The target is a phage ABA sandwich domain-containing protein from Paenibacillus, or possibly one domain of it. Its sequence: MTLTREEIQGKKPGREMDALIAEKVLGWTDIRRVNPAVIHSFSADGNHANVGFSPVLYKHVPFPLYSTDISAAWEVVDKLRIAVTPQSIGAPEELSYMAEYENAPYVELKRVFAKTAPETICKCALLAVLNL

The site spans several strands, their neighbouring loops and part of the N-terminal helix. The binder is a 121-residue nanobody, which starts as: QVQLVESGGRLVQTGGSLRLSCAASGDISRIELMGWFRQAPGKEREFVAAIDLKGEDIYYADSVAGRFTISRDNAKNTVALQMNSLKPEDTAIYYCAANRDVGKFLGFKYWGQGTQVTVSS

Predicted structure:
Amino acid sequence: MTLTREEIQGKKPGREMDALIAEKVLGWTDIRRVNPAVIHSFSADGNHANVGFSPVLYKHVPFPLYSTDISAAWEVVDKLRIAVTPQSIGAPEELSYMAEYENAPYVELKRVFAKTAPETICKCALLAVLNL
Amino acid sequence: QVQLVESGGRLVQTGGSLRLSCAASGDISRIELMGWFRQAPGKEREFVAAIDLKGEDIYYADSVAGRFTISRDNAKNTVALQMNSLKPEDTAIYYCAANRDVGKFLGFKYWGQGTQVTVSS
């Protein structure tokens, strides 16, 4: 179960990225998907509740939408001290945000660009904690 | 002062392939991003692809993802754009561009003169 830099860069914002952040960055465990047959109260677009064991609350609860919700992504910024830099209005949409992390000599500079701040933060964080 | 020189633009048929190259020269030690933009007649310049020379990551516009590949040549100051499955919509002047100061970024600052790519039906 070894993630590569290419796999992380290719992931889209969503459940899989959120689960990776919860597990690899924030220490959640027992991450699972709620059975679709009981999701009457969930979104009609087919998203399942993203549940794991919270290391803070010591119980199973939904983990935040780190890769799409800036308030959730800011927990990641706070934990790792990720630098987040919006690019100028003229930048390509795909390069709208830059995120950086460095903790030399243990972790050399990790830098990534993406379309949104939450996505950029999450990708940078995964590269940092996995040292990729 | 950074100079960028594109090469490789020409006429090709729909479905064909073409490789563009961009060589950077001058004060290139601090170039952090290199990439490609294109401009078709009557349209605004649009992003095609970029490579982060420090982070080694690659970024593509949705319109070319899966068909185009940007790569860095062994010289480190040269990047290439491999264009496959070309369509008439890919007809444009292709510009190489570079930036030295991400994070203080006002856009790509250095531009080549452009190379014409024409895709015939």
């Amino acid at each position: 179960m070894t993630l590569t830099r290419e796999e992380i860069q290719g992931k889209k914002p969503g459940r899989e990225m959120d689960a990776l952040i919860a597990e690899k960055v924030l220490g959640w465990t027992d991450i699972r998907r709620v059975n679709p047959a009981v999701i009457h109260s969930f979104s009609a677009d087919g998203n399942h509740a993203n549940v794991g064991f919270s290391p803070v609350l010591y119980k199973h609860v939904p983990f935040p939408l780190y890769s799409t919700d800036i308030s959730a992504a800011w927990e990641v910024v706070d934990k790792l001290r990720i630098a987040v830099t919006p690019q100028s209005i003229g930048a390509p949409e795909e390069l709208s945000y830059m995120a950086e992390y460095e903790n030399a000599p243990y972790v050399e500079l990790k830098r990534v660009f993406a379309k949104t701040a939450p996505e950029t933060i999450c990708k940078c964080a995964l590269l940092a904690v996995l040292n990729l | 002062q950074v100079q960028l020189v594109e090469s490789g633009g020409r006429l090709v048929q729909t479905g064909g392939s073409l490789r563009l190259s961009c060589a950077a020269s001058g004060d290139i030690s601090r170039i952090e991003l290199m990439g490609w933009f294109r401009q078709a007649p009557g349209k605004e310049r649009e992003f095609v692809a970029a490579i982060d020379l420090k982070g080694e990551d690659i970024y593509y516009a949705d319109s070319v993802a899966g068909r185009f590949t940007i790569s860095r040549d062994n010289a480190k100051n040269t990047v290439a754009l491999q264009m496959n499955s070309l369509k008439p919509e890919d007809t444009a002047i292709y510009y190489c561009a570079a930036n030295r100061d991400v994070g203080k970024f006002l856009g790509f600052k250095y531009w080549g003169q452009g190379t014409q790519v024409t895709v015939s039906s």

All structures and outcomes here are computed predictions, with no experiment behind them. Numbering runs sequentially along each chain and follows no antibody scheme.

In the starting model, binder L33, Y59 and V102 gather around target F113, while binder F37, F47 and F108 cover the target loop bearing P92 and L95. The binder's acidic residues add salt bridges: E32 and D52 to target R111, D57 to R5, and D62 to K115. Each candidate carries several binder replacements and is compared with the parent, the best design so far.

The first candidate carries D57N, G103A and L106M. In the parent, CDR2 residue D57 pairs with target R5 and hydrogen-bonds to Q9, while G103 and L106 in CDR3 only graze the target. This variant is predicted to bind less tightly than the parent. N57 hydrogen-bonds to target R5, Q9 and the R111 backbone, and binder E56 takes over the R5 salt bridge, but D52 loses its bridge to R111. The rearranged polar network probably fails to repay the lost charge.

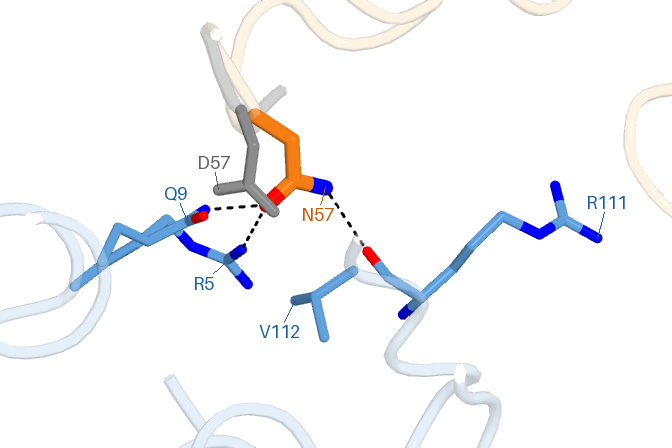
D57N beside target R5, Q9 and R111, with the old side chain gray, the new one orange and target residues blue. In every panel, a dashed line is a polar contact in that particular model; the text goes by what most predictions agree on, which may be fewer bonds.

F105Y, G107N and F108L alter CDR3, where F105 contacts target Q87 and S88, G107 skims S88, and F108 covers P92 and L95. With these replacements, the binder's predicted hold is about unchanged, and the parent stays. Y105 rests on target T85, while N107 and L108 make no lasting contact. Binder L106 now reaches target Q87 and L95, which may offset the missing ring at 108.

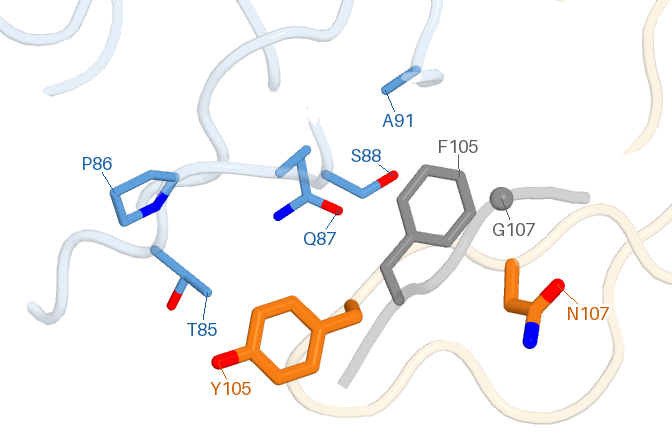
F105Y and G107N near target T85, Q87 and S88.

L33I, D52G, D57H and Y59L span CDR1 and CDR2. L33 lies against target F113, the aspartates pair with R111 and R5, and Y59 covers L95 and F113 while hydrogen-bonding to the F113 backbone. The predicted consequence is greatly weakened binding. No reliable pose emerges, so new contacts are unknown, but removing salt bridges and an aromatic contact together is a plausible cause.

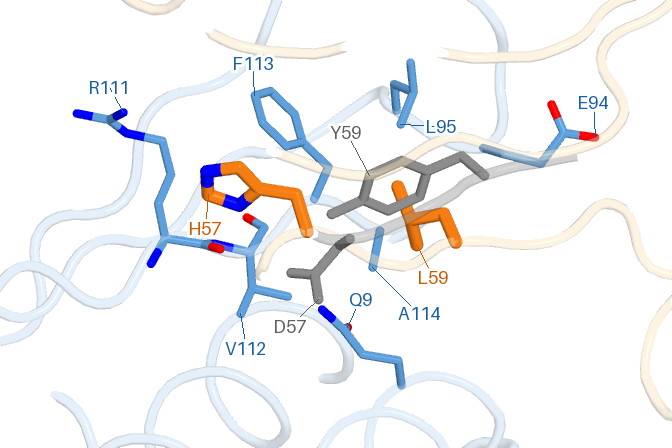
D57H and Y59L near target Q9, L95 and F113.

E32A, G103R, L106F and F108I replace the CDR1 partner of target R111, two lightly engaged CDR3 residues, and the ring over target P92 and L95. The variant is expected to bind far less tightly than the parent. It cannot be placed with confidence. Losing the E32 charge may contribute, though no replacement is isolated.

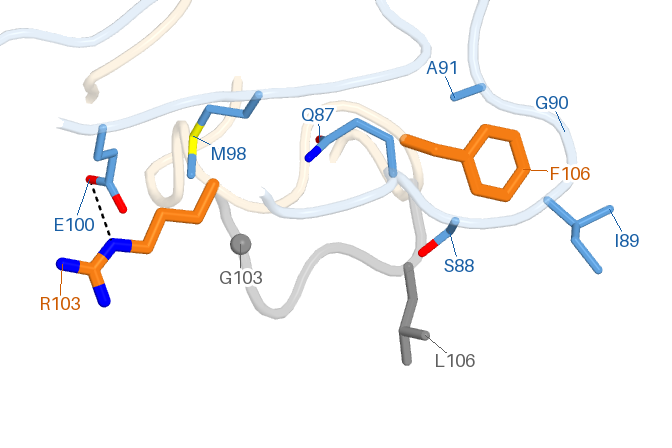
G103R and L106F near target Q87, S88, M98 and E100.

L33Y, G103R and F105M come next. L33 touches target F113, G103 lies loosely by T85, Q87 and M98, and F105 leans on Q87. With these replacements, the modelled hold loosens. The binder shifts, with R103 pairing with target E100, M105 reaching P92, L95 and F113, and Y33 only brushing F113. Those gains seem not to cover the loss of binder E32, F37 and F47 contacts with target R111, P92 and E94, respectively.

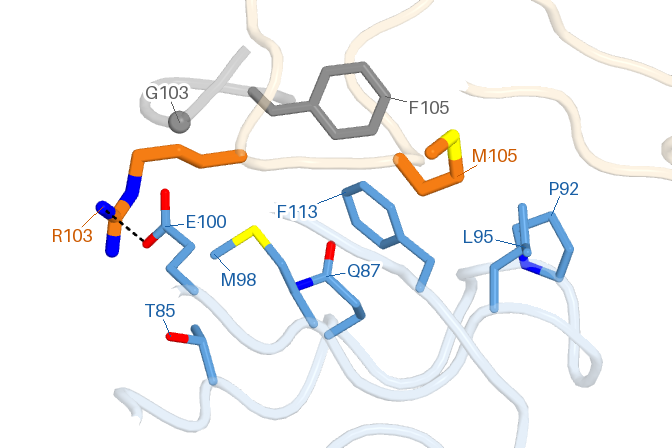
F105M and G103R near target Q87, L95 and E100, with the old binder laid onto the new pose.

G55F, D57Y, Y59E and F108Y change a glycine close to target R5, the aspartate paired with R5, and two rings that meet target L95. The computed consequence is much weaker binding. No dependable pose is found. A likely cost is placing a carboxylate where Y59 covers nonpolar surface, on top of removing the D57 charge.

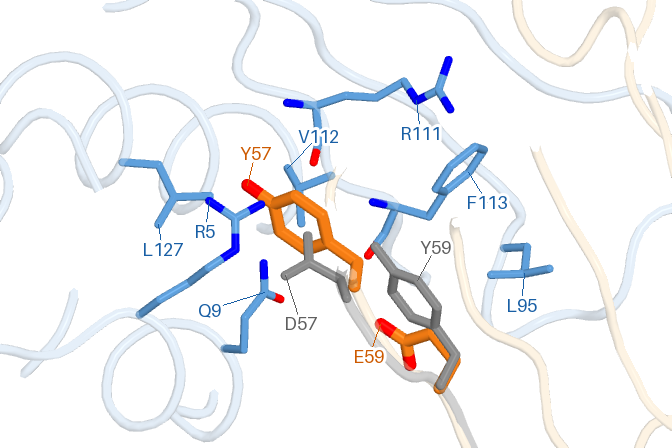
Y59E and D57Y near target R5, Q9, L95 and F113, with the variant laid onto the parent's pose.

Another candidate combines Y59V, F105H, L106V and F108E. Between them, the original rings contact target F113, L95, Q87 and P92, while L106 grazes S88. By prediction, this variant should bind far less tightly than the parent. Its placement is uncertain, perhaps because smaller or more polar side chains leave too little hydrophobic surface to seat it.

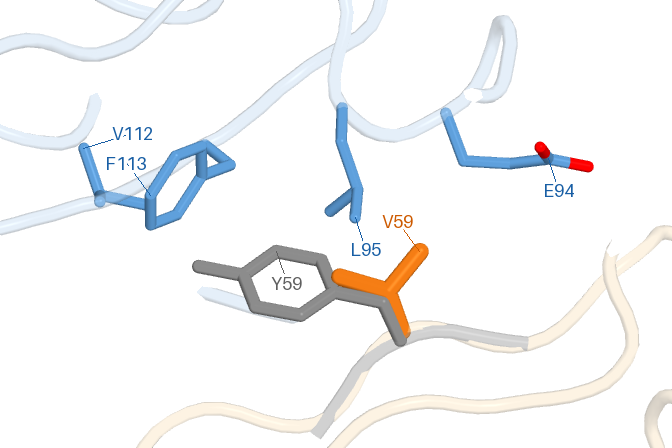
Y59V near target E94, L95 and F113, with the variant laid onto the parent's pose.

E32L, A50I, G55K and V102W affect the E32 bridge to target R111, faint contacts from A50 to L95 and G55 to R5, and the packing of V102 against M98 and F113. With this set, the predicted hold loosens. K55 hydrogen-bonds to the target L109 backbone and I50 remains marginal, but L32 disengages and W102 keeps only F113. Binder F37, D57 and F108 also lose contacts, suggesting that added bulk disturbs the fit while a salt bridge is lost.

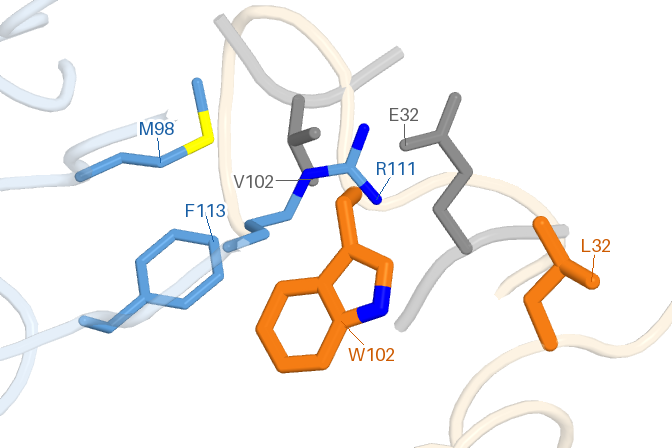
V102W and E32L near target M98, R111 and F113.

L33Y, Y59I and F105Y replace two residues on target F113 and one on Q87. The expected consequence is sharply weakened binding. There is no trustworthy pose to inspect. F105Y appeared earlier without a net penalty, so suspicion falls on the others, with isoleucine unable to reproduce the ring or hydroxyl of Y59.

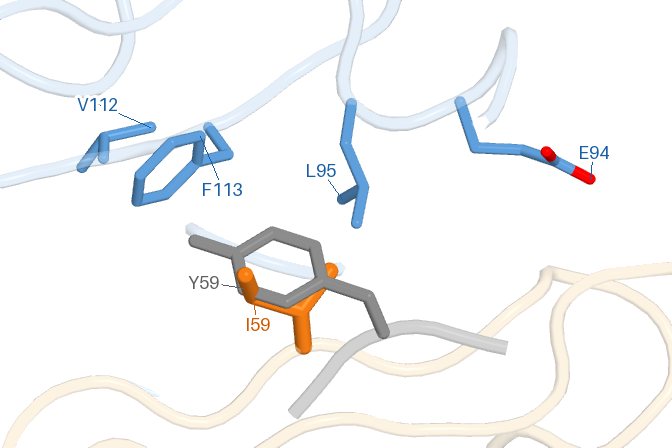
Y59I beside target E94, L95, V112 and F113.

L33M, A50S, Y59Q and L106I again change both L33 and Y59 on target F113, along with light contacts to L95 and S88. The variant is predicted to bind much less tightly than the parent. Its pose is unresolved. Glutamine can form hydrogen bonds, so the result hints that this ability alone is not enough at position 59.

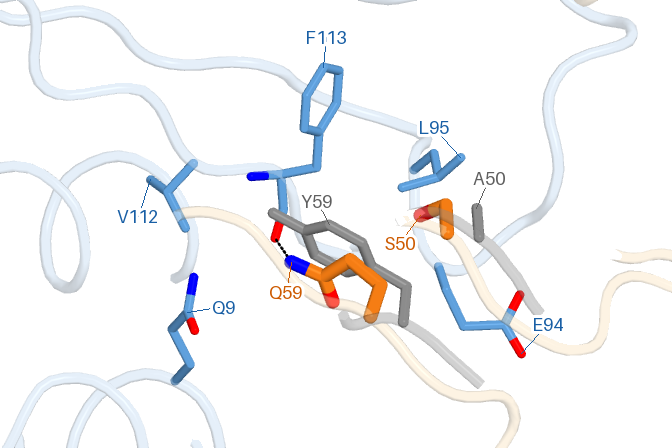
Y59Q and A50S near target E94, L95 and F113.

E32V, A50Y and G107A replace a partner of target R111 and two small residues that skim L95 and S88. With them, the computed hold loosens greatly. No convincing pose remains. The lost charge, crowding by tyrosine at 50, or reduced loop flexibility could each contribute.

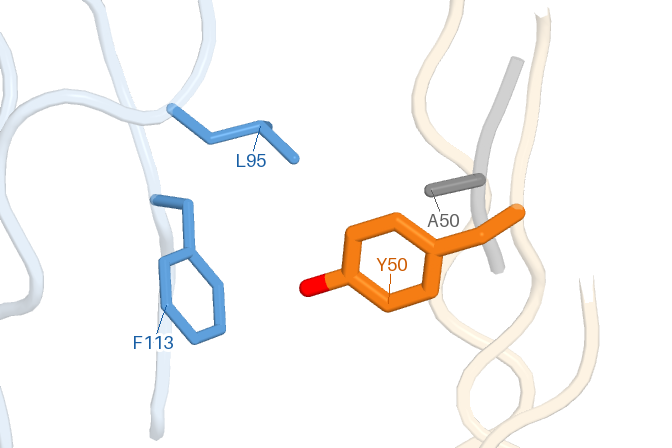
A50Y beside target L95 and F113.

G55L, G103R and K104N act where the parent makes little contact: G55 grazes target R5, G103 sits near T85, Q87 and M98, and K104 has no steady partner. The predicted consequence is strengthened binding, and this candidate becomes the parent. L55 packs against target R111 and R103 forms a salt bridge with E100, while N104 stays free. Both former glycine positions seem to add contacts without displacing established ones, although their shares cannot be separated. The earlier G103R candidates show that arginine here does not guarantee a gain.

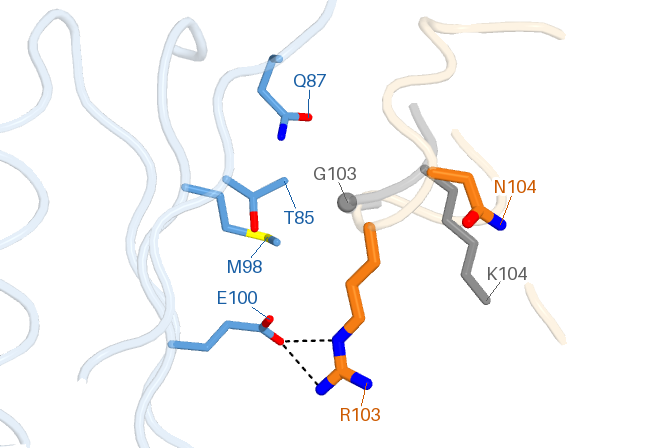
G103R and K104N near target T85, Q87, M98 and E100.

E32D, L33I, D57S and G107E are made on this new parent, where E32 and D57 pair with target R111 and R5, L33 meets F113, and G107 brushes S88. The variant is expected to bind far less tightly. D32 loses steady contact, S57 keeps only the hydrogen bond to target Q9, and I33 and E107 hardly engage. Binder D62 also loses target K115. Aspartate preserves the charge at 32 but may be too short to use it.

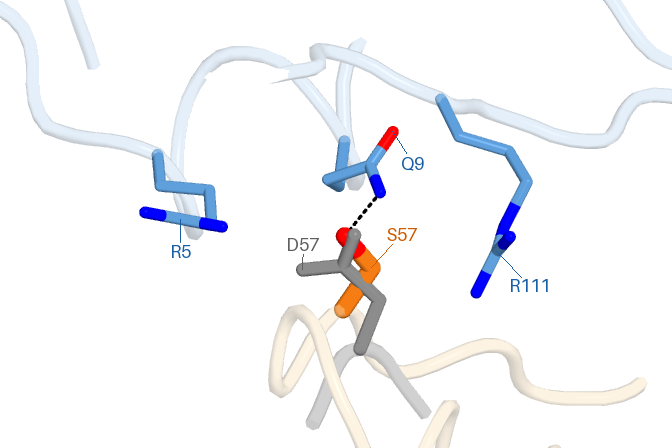
D57S beside target R5, Q9 and R111.

R30S, E56G, F105M and L106F touch all three CDRs. Of the original residues, only F105 has steady contacts in this parent, along target T85, P86 and Q87. With these replacements, the predicted hold tightens, and all four carry forward into the parent. M105 rests on target P86, F106 grazes S88, and S30 and G56 have no steady partners. These contacts do not explain the gain.

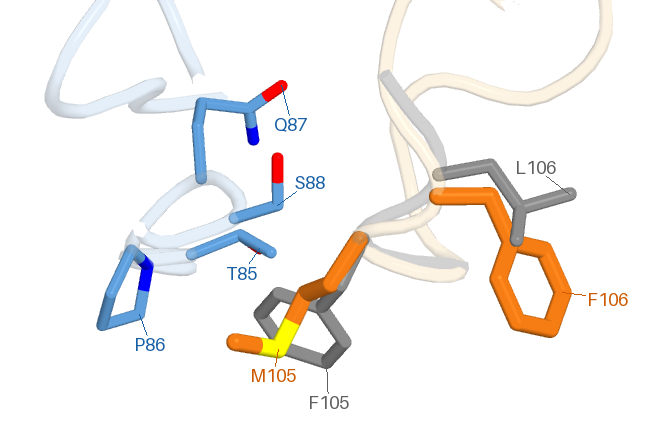
F105M and L106F near target T85, P86, Q87 and S88.

I31L, L33Y and V102A follow. I31 has no steady partner, L33 meets target F113, and V102 now packs against M98, R111 and F113, with a backbone hydrogen bond to Q87. The modelled consequence is weakened binding. Y33 and A102 make only glancing contact in a shifted pose. Binder E32, F37 and F47 lose target R111, P92 and E94, respectively, and binder D62 approaches the like-charged E94. Changing side-chain sizes around F113 probably unseats these outer contacts.

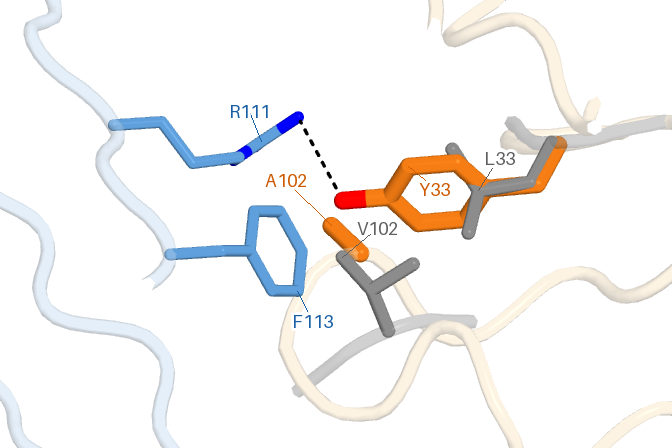
V102A and L33Y near target R111 and F113, with the old binder laid onto the new pose.

L33Y and V102A, replacing the same neighbours of target F113, are next joined by G107D, at a glycine that skims S88. This variant is predicted to bind about as well as the parent, which is retained. Y33 packs against F113, while A102 and D107 touch the target only lightly. The pose shifts with the same outer losses, so the contacts leave any compensation unexplained.

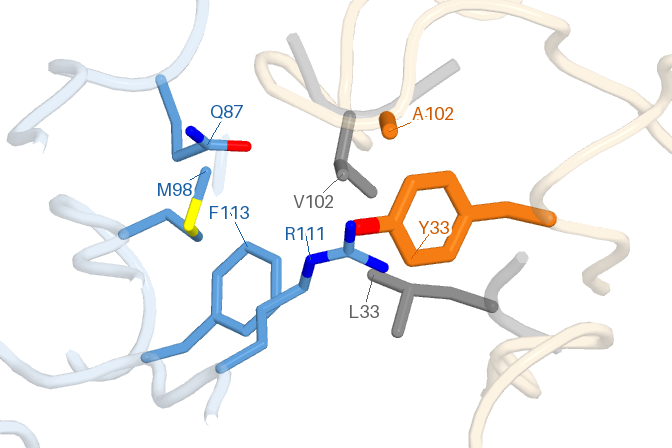
V102A and L33Y near target Q87, M98, R111 and F113.

D52Q, K54Q, D57E and Y59I rework CDR2, where D52 pairs with target R111, K54 lies on L109, D57 engages R5 and Q9, and Y59 covers L95 and F113. With them, the computed hold loosens greatly. Q52 hydrogen-bonds to target R111, E57 meets Q9 and V112, and I59 still covers L95 and F113, but Q54 disengages. Both CDR2 salt bridges and the hydrogen bond to the F113 backbone are gone, suggesting that packing cannot stand in for these specific polar contacts.

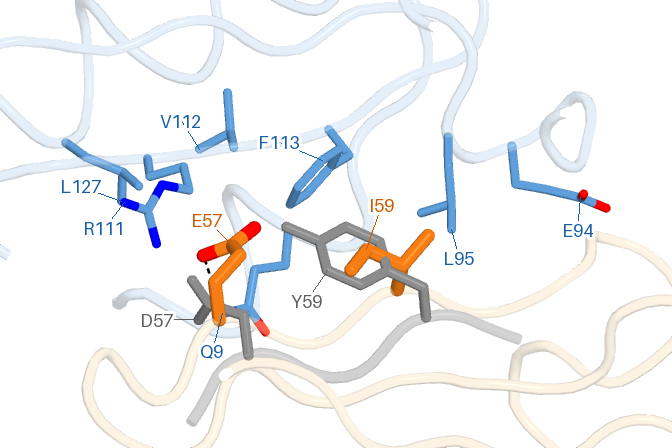
Y59I and D57E near target Q9, L95, V112 and F113.

L33Y, V102A and K109D combine the two replacements beside target F113 with a charge reversal at binder K109, which has no steady contact. The predicted consequence is weakened binding. Y33 meets F113, A102 hardly engages, and binder R103 gains a backbone hydrogen bond to target Q87. The pose again shifts and sheds the same outer contacts. That recurring shift probably comes from the shared pair, though it does not account for their differing outcomes.

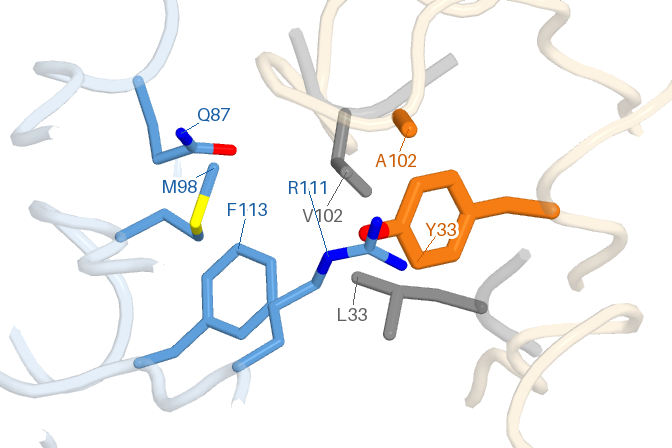
V102A and L33Y beside target Q87, M98, R111 and F113.

The best design overall carries G55L, G103R and K104N together with R30S, E56G, F105M and L106F. It is predicted to bind far better than the start, with moderate confidence in its modelled interface. Its sequence: QVQLVESGGRLVQTGGSLRLSCAASGDISSIELMGWFRQAPGKEREFVAAIDLKLGDIYYADSVAGRFTISRDNAKNTVALQMNSLKPEDTAIYYCAANRDVRNMFGFKYWGQGTQVTVSS

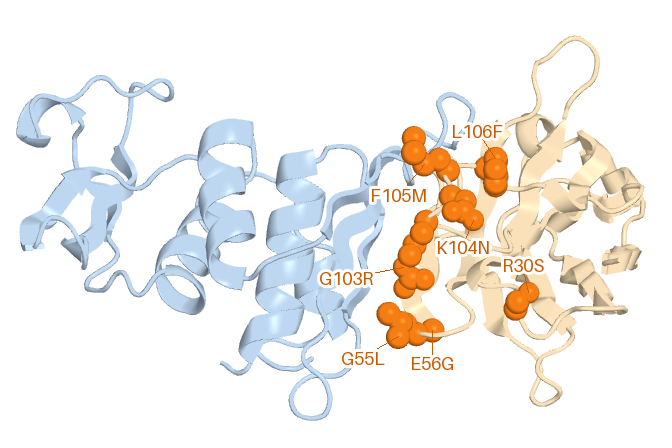
The whole final complex, with the target pale blue, the binder pale orange and side chains that differ from the start as orange spheres.

The predictions favor a binder that covers target F113, L95 and M98 with tyrosine at 59 and medium-sized aliphatic residues, L33 and V102. Tyrosine supplies both a ring and a hydrogen bond to the target backbone, and every candidate lacking it fares far worse, though always with other replacements present. Framework F37 and F47 cover the target's P92 loop, helped at L95 by binder F108, where leucine is tolerated in one combination.

Around that centre, the predictions favor matched charges: binder E32 and D52 for target R111, D57 for R5, D62 for K115, and R103 for E100. Leucine at 55 and methionine at 105 suit the edges, although each is supported only as part of a group. They disfavor neutralizing or resizing the acids at 32, 52 and 57, and combinations that put bulky residues at 50 or 102. Tyrosine at 33 is also best avoided, since it always comes with a shifted or uncertain pose and never with a predicted gain.